Student: The target is a type II toxin-antitoxin system RelE/ParE family toxin from Sphingosinicellaceae.

Target sequence: MPRLRLTAATRRDLDAIYDHGFVTFGQATADRYAAMLVATAQSLLAFPLMGPEVPGRNPPLRRFSAESHVIYYRPDADGILVTRVLHARMATRGRV

Starting minibinder: ERLVDLLEKLADVKDDKERALRVIEEIERQYPDDAEEFREAVEAAARSDDEDFRALGRLARAHLNADGPLSMSDFLEMMKRHVEEQAARQ

Structure prediction before any mutation:
Amino acid sequence: MPRLRLTAATRRDLDAIYDHGFVTFGQATADRYAAMLVATAQSLLAFPLMGPEVPGRNPPLRRFSAESHVIYYRPDADGILVTRVLHARMATRGRV
Amino acid sequence: ERLVDLLEKLADVKDDKERALRVIEEIERQYPDDAEEFREAVEAAARSDDEDFRALGRLARAHLNADGPLSMSDFLEMMKRHVEEQAARQ
């Protein structure tokens, strides 16, 4: 059965995103945004080729924009592994 | 036949690989890349009773809003792959 897996770095990324949203916009907005990110990752489990490949990465890495963040992930035999969730401005400046 | 009706038919026959692929081919023939009807297809999929087509519709909507163009052909190819992968699990 395909599974959604998150790296330790991704869990820290999601925690930081939530904390920032909570401080800046309040709990309701932070909850809704976090739920949206998770739901997007779960949807990518069913359609792992939706996000384009990041050039030059081995093993292949894919990305998918979700609002202000980019979800980086690798499809594999067990489902997908989400490796990072970075703000879109950081994603355009560097490799993940 | 309206695109919404064909998408509903596709969801109804998704478990039958041969019928599902035939409906996808019919959509490809009747609706070449057309941005207006494609948006309608994306929204119809996002409202589908089928969990996986709902997920696809939501992903396509997000992609069109953020990452640039996604064609009807790309959308239908993902449906095709999903139907084939589902059949392989059977």
């Amino acid at each position: 059965m395909p599974r959604l897996r998150l790296t330790a770095a991704t869990r820290r990324d999601l925690d930081a995103i939530y904390d920032h949203g909570f401080v800046t916009f309040g709990q309701a907005t932070a909850d809704r945004y976090a739920a949206m990110l998770v739901a997007t990752a779960q949807s990518l489990l069913a359609f792992p080729l939706m996000g384009p490949e990041v050039p030059g990465r081995n093993p292949p890495l894919r990305r998918f924009s979700a609002e202000s963040h980019v979800i980086y992930y690798r499809p594999d035999a067990d489902g997908i592994l989400v490796t990072r969730v970075l703000h879109a401005r950081m994603a355009t400046r560097g490799r993940v | 036949e309206r695109l919404v009706d064909l998408l509903e038919k596709l969801a109804d026959v998704k478990d039958d690989k041969e019928r599902a692929l035939r409906v996808i081919e019919e959509i490809e023939r009747q609706y070449p890349d057309d941005a207006e009807e494609f948006r309608e297809a994306v929204e119809a999929a996002a409202r589908s009773d089928d969990e996986d087509f709902r997920a696809l519709g939501r992903l396509a909507r997000a992609h069109l809003n953020a990452d640039g163009p996604l064609s009807m052909s790309d959308f239908l190819e993902m449906m095709k792959r999903h139907v084939e992968e589902q059949a392989a699990r059977q």

Tutor: All structures and binding outcomes here come from computer predictions, with nothing measured.

Student: What does A55Y+L59M+H82M do to the binder? Its A55 touches the target's S43, H82 touches F47, and L59 lies among S43, L44, F47, M50 and F64.

Tutor: It is predicted to impair binding severely, leaving no reliable placement. Tyrosine may crowd alanine's small space, but the mutations can't be judged separately. The starting design remains our template.

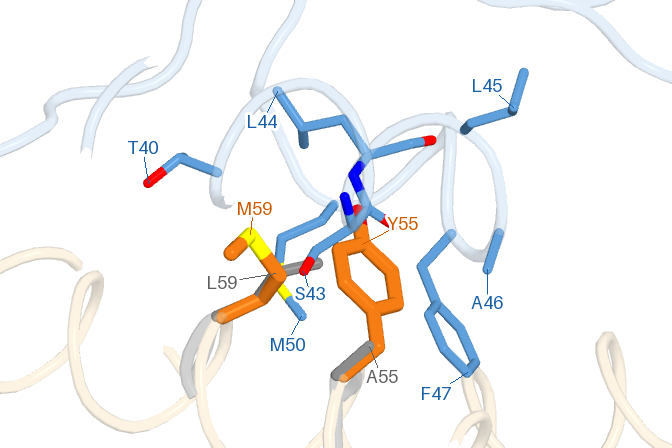
Binder mutations L59M and A55Y are overlaid near target S43, L44 and F47, with old side chains gray, new ones orange and target residues blue. In every panel, a dashed line is a polar contact in that particular model; some don't hold up in repeat predictions, and the text doesn't count them.

Student: And L56R+L70I? L56 rests against target F47, and L70 grazes M50.

Tutor: This variant is expected to be a much weaker binder, with no trustworthy pose. Charged arginine may suit the aromatic ring less well than leucine.

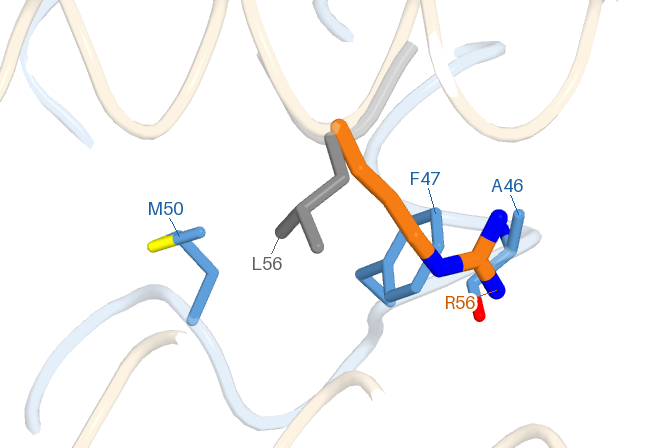
L56R is overlaid near target A46, F47 and M50.

Student: What about L56E+A60G+A62M? Besides L56 on target F47, A60 brushes M50 and A62 meets F64.

Tutor: The combination is predicted to be very harmful, and its position is uncertain. Glutamate puts charge beside a hydrophobic patch, and glycine may loosen the helix.

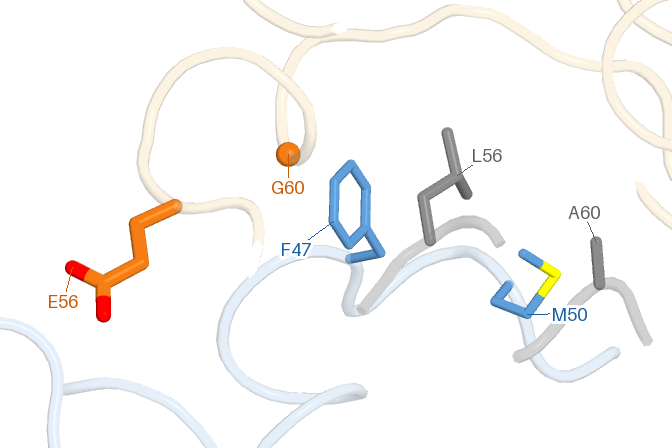
L56E and A60G are overlaid near target F47 and M50.

Student: How about L56T+A66N+M78Q? L56 contacts target F47, A66 skims S65, and M78 touches M50.

Tutor: Predicted binding is greatly impaired, without a dependable pose. Each L56 replacement so far is more polar, suggesting F47 favors a hydrophobic neighbor, though none comes alone.

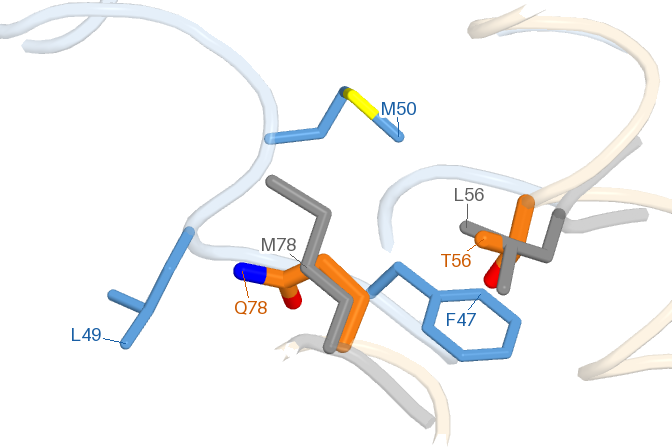
M78Q and L56T are overlaid near target F47, L49 and M50.

Student: What happens with A55F+L59I+H63F? A55 meets target S43, L59 sits between S43 and F64, and H63 touches F64.

Tutor: A far weaker binder is expected, with no convincing placement. A ring at binder position 55 may again be too bulky.

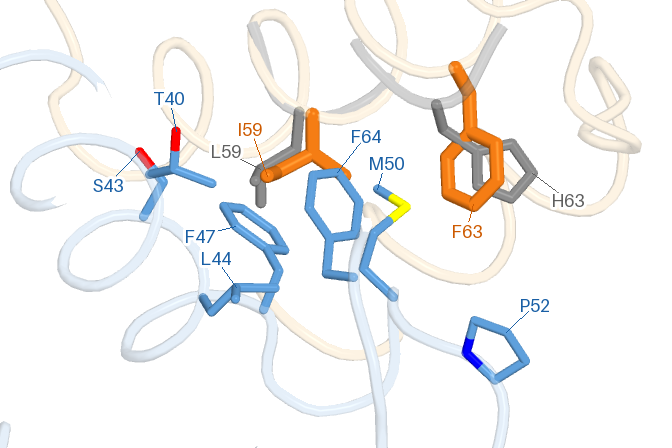
L59I and H63F are overlaid near target L44, F47 and F64.

Student: And M78Q+Q86K? M78 lies against target M50, while Q86 has no lasting contact.

Tutor: This pair is predicted to improve binding and becomes the template. Q78 touches target L49 as well as M50, and K86 stays clear. Glutamine may suit a partly exposed edge, though lysine could contribute indirectly.

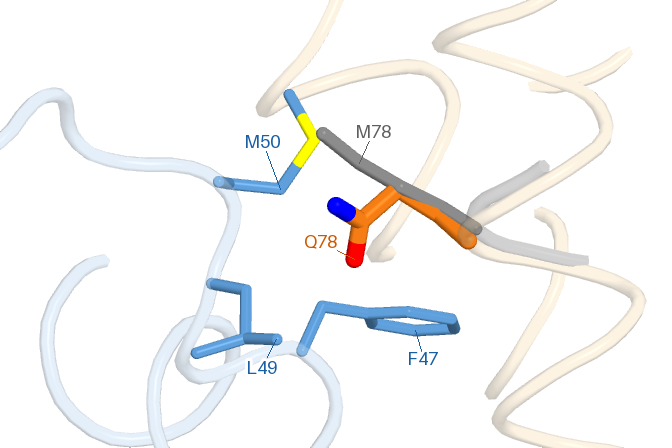
M78Q appears with target F47, L49 and M50.

Student: What about R58T+D67P+R81Q? R58 has no steady partner, D67 hydrogen-bonds to target S65, including its backbone, and R81 touches L49.

Tutor: It is expected to be a much stronger binder, so it becomes the template. The pose shifts: T58 meets target A39 and S43, P67 grazes E67 and A88, and Q81 loses contact. Binder K14 now touches F47 and hydrogen-bonds to A46's backbone, and F75 reaches M50, while L59 leaves M50 and A62 leaves F64. Shorter side chains and a stiffer loop may permit a better fit, but no mutation is isolated.

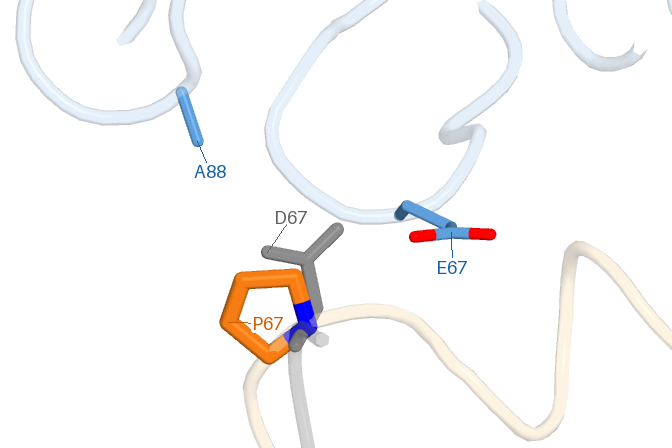
D67P appears near target E67 and A88, with the old binder overlaid on the new pose.

Student: And T58Q+M79L+R89A? T58 touches target A39 and S43, M79 touches F47 and M50, and R89 meets L49, near the like-charged R62.

Tutor: Together they are predicted to be harmless, and the template stays. Q58 and L79 keep those contacts, and Q58 adds a hydrogen bond to target T40. Binder positions 85 and 89 lose L49 but escape nearby like charges, so gains and losses may cancel.

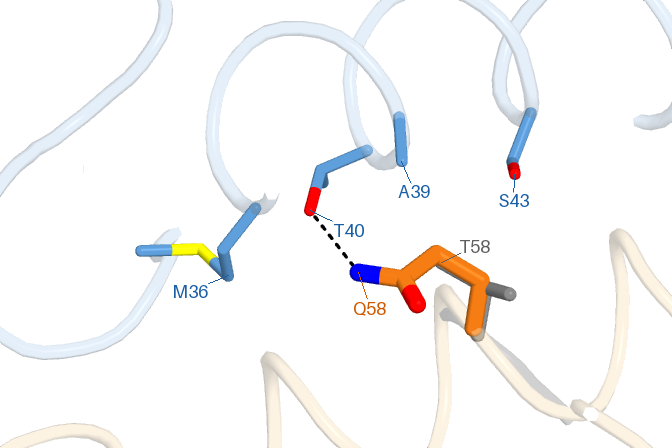
T58Q appears with target M36, A39, T40 and S43.

Student: What does A66Q+G68E do? A66 brushes target S65 and E67, and G68 has no regular contact.

Tutor: Predicted binding is essentially unchanged, so we keep the template. Q66 rests on target S65, binder N65 reaches E67, and E68 finds no partner. This loop seems tolerant.

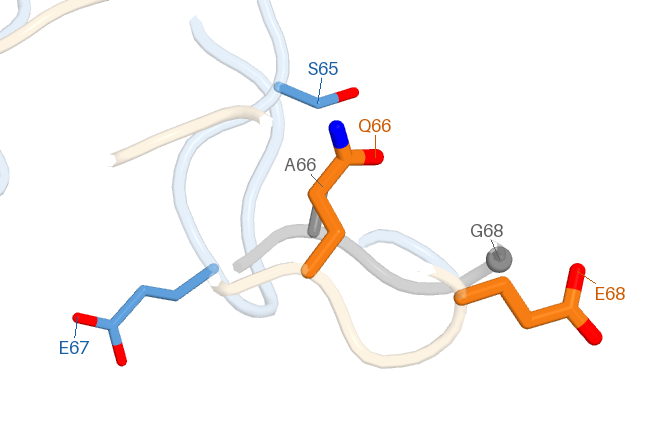
A66Q and G68E appear with target S65 and E67.

Student: How about K14P+Q78E? K14 touches target F47 and bonds to A46's backbone, while Q78 contacts M50.

Tutor: They are predicted to be very harmful, leaving the pose unresolved. Proline cannot donate a hydrogen bond, and glutamate brings charge beside methionine; either could matter.

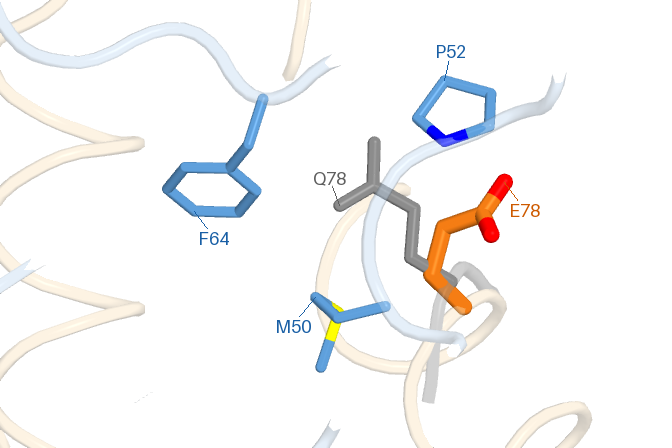
Q78E appears with target M50, P52 and F64.

Student: And K14P+M79I+H82N? K14 meets target A46 and F47, and M79 meets F47 and M50. H82 lies along F47, P48, L49 and M50, hydrogen-bonding to L49's backbone.

Tutor: Expect a far weaker binder. P14 loses contact, I79 keeps only M50, and N82 keeps F47 and L49 without the hydrogen bond. Binder E85 also loses its salt bridge to target R62. New contacts from binder L59, A62 and A66 apparently cannot compensate for the looser grip on this target loop.

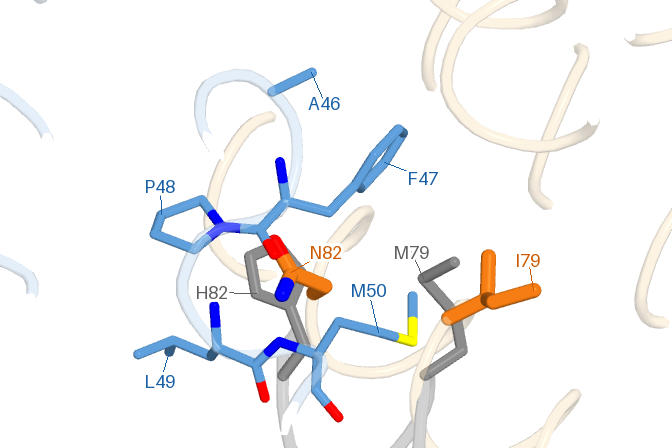
H82N and M79I appear with the target stretch from A46 to M50.

Student: What about A62Y+F75E? A62 touches target A66, and F75 touches M50.

Tutor: The pair is predicted to impair binding sharply, and no reliable pose emerges. Tyrosine may not fit, and glutamate removes hydrophobic cover from M50.

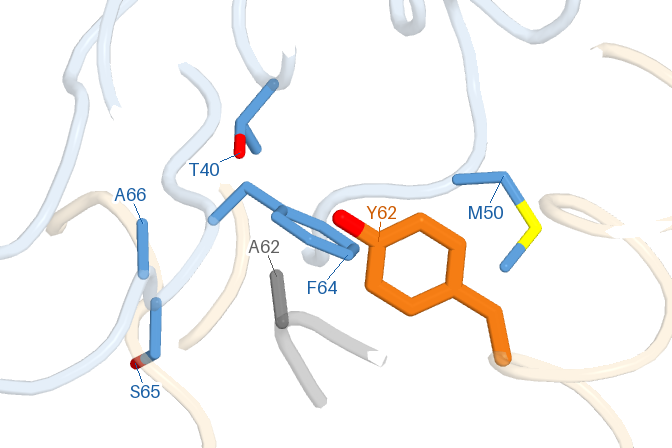
A62Y is overlaid near target F64, S65 and A66.

Student: And A55S+L59Y+E85K? A55 meets target S43 and F47, which L59 also touches along with L44 and F64. E85 contacts L49 and pairs with R62, near the like-charged E53.

Tutor: This is predicted to be highly harmful, with the placement in doubt. Tyrosine may overfill leucine's space, and lysine could repel target R62.

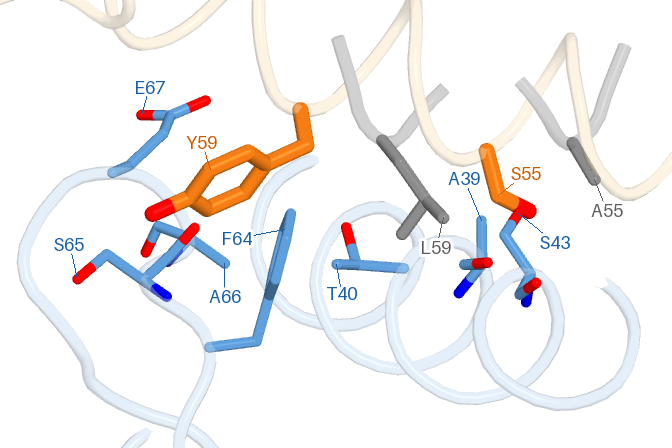
L59Y and A55S are overlaid near target T40, S43 and F64.

Student: What happens with A66Q+E85Q? A66 skims target S65 and E67, while E85 meets L49 and R62.

Tutor: It is expected to be a much weaker binder. Q66 touches target S65 and bonds to E67's backbone, but Q85 loses contact, and binder K14 loses its hydrogen bond. Since A66Q appears tolerated alongside G68E, E85Q is the likelier cause.

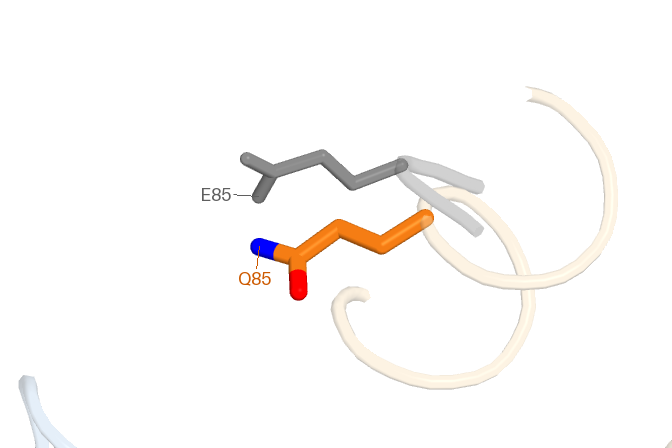
E85Q appears with the old binder overlaid on the new pose and no target residue close enough to draw.

Student: And T58I+L59I+E85V? T58 touches target A39 and S43, L59 sits among S43, L44, F47 and F64, and E85 meets L49 and R62.

Tutor: These are predicted to impair binding. Both isoleucines keep their contacts, and I59 adds target M50. V85 retains L49 but cannot form the salt bridge, and binder R89 leaves L49. The lost charge pairing or isoleucine's shape may be responsible.

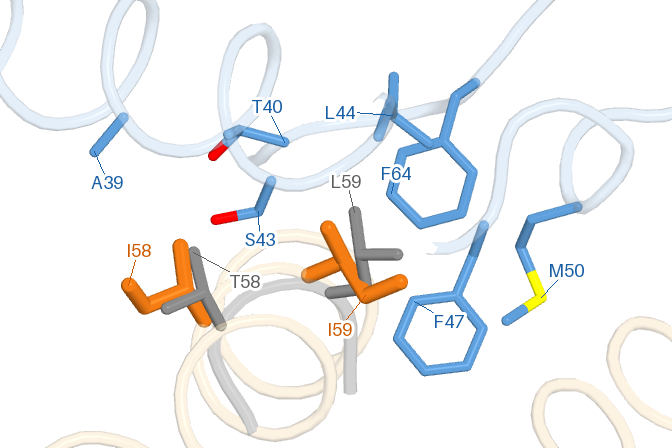
L59I and T58I appear with target A39, S43, F47 and F64.

Student: How about L59W+Q78E? L59 nestles by target L44, F47 and F64, and Q78 touches M50.

Tutor: The predicted effect is very harmful, with no credible pose. Tryptophan may be too large, although Q78E, again paired with another mutation, is also suspect.

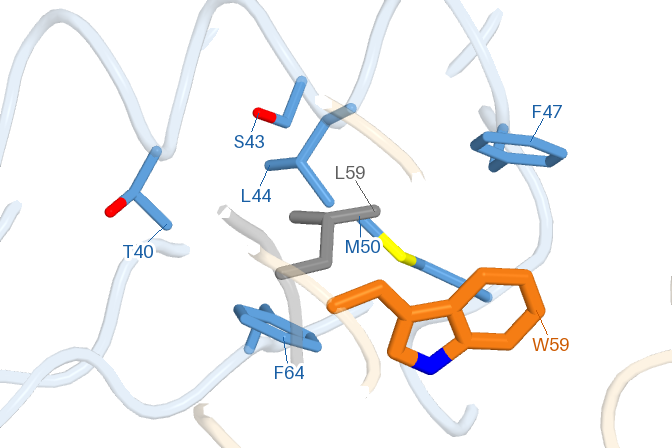
L59W appears with target L44, F47, M50 and F64.

Student: And F75L+Q78I? Both original residues contact target M50.

Tutor: A much weaker binder is expected. L75 only grazes target M50, while I78 touches F47 and M50. Binder L56 and L59 gain contacts, but K14 loses A46 and F47, and M79 loses F47. Losing phenylalanine's broad ring may unsettle the arrangement.

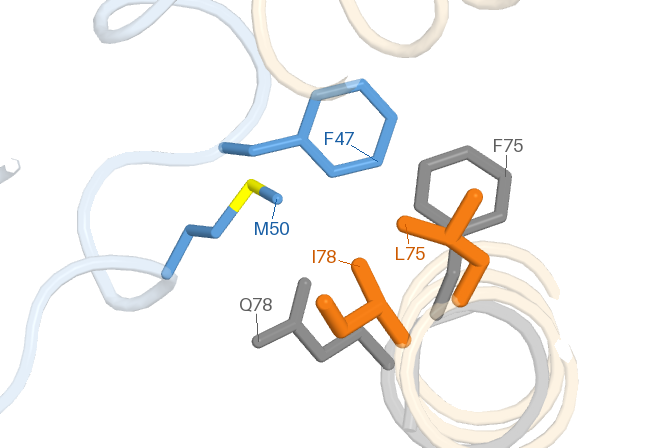
Q78I and F75L appear near target F47 and M50, with the old binder overlaid on the new pose.

Student: What about L59I+A66H? L59 touches target S43, L44, F47 and F64, and A66 brushes S65 and E67.

Tutor: This variant is predicted to be harmful. I59 adds target M50 and H66 settles against S65 and E67, so the contacts don't explain it. L59I recurs in weaker variants, hinting that branching near the backbone suits this helix poorly.

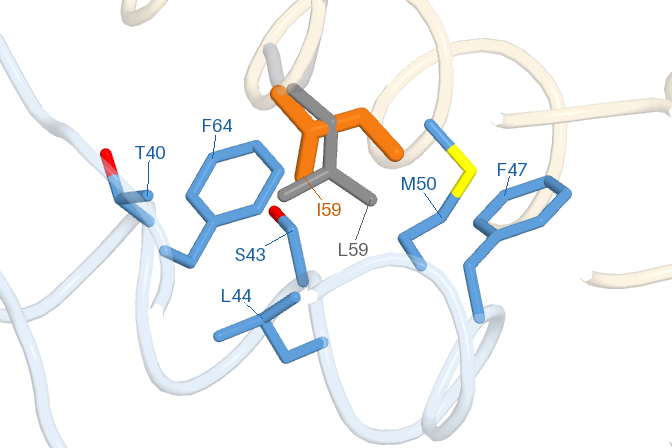
L59I appears with target S43, L44, F47, M50 and F64.

Student: And L59M+A62M+F75R? L59 lies between target S43 and F64, A62 touches A66, and F75 touches M50.

Tutor: They are predicted to impair binding greatly, leaving no dependable placement. Methionine may crowd binder position 62, and arginine, like glutamate earlier, puts charge beside target M50.

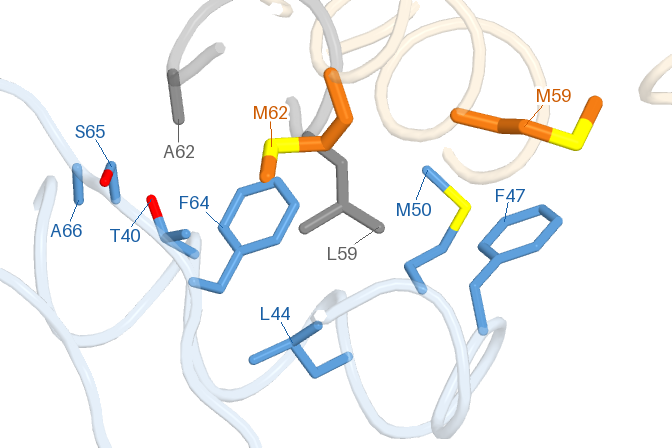
L59M and A62M are overlaid near target F47, F64 and A66.

Student: Which design comes out best?

Tutor: The template carrying R58T+D67P+M78Q+R81Q+Q86K. It has a confidently predicted interface and is expected to be a much stronger binder than the start.

Final sequence: ERLVDLLEKLADVKDDKERALRVIEEIERQYPDDAEEFREAVEAAARSDDEDFRALGTLARAHLNAPGPLSMSDFLEQMKQHVEEKAARQ

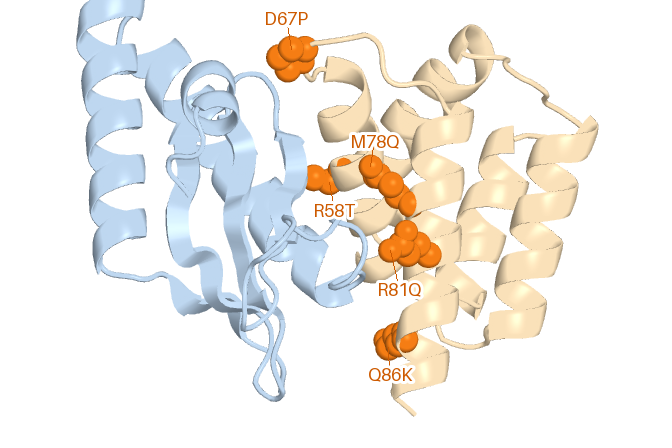
The final complex shows the target in pale blue, the binder in pale orange, and side chains that differ from the start as orange spheres.

Student: What does this target want from a binder?

Tutor: The predictions favor close hydrophobic cover around its F47 and M50, though mutations always come in groups, so individual preferences are inferences. On one binder helix, that means leucines at 56 and 59, with small alanines at 55 and 62. On the next, it means aromatic F75, hydrophobic methionine or leucine at 79, and neutral Q78.

They also favor polar anchors: binder K14 and H82 bonding to the target's backbone at A46 and L49, and E85 pairing with its R62. Binder position 58 seems to accept threonine or glutamine, and 66 and 68 appear flexible in choice. Avoid bulky rings at 55, 59 and 62, charge at 56, 75 and 78, proline at 14, and losing the acid at 85. Extra contacts alone don't ensure stronger predicted binding.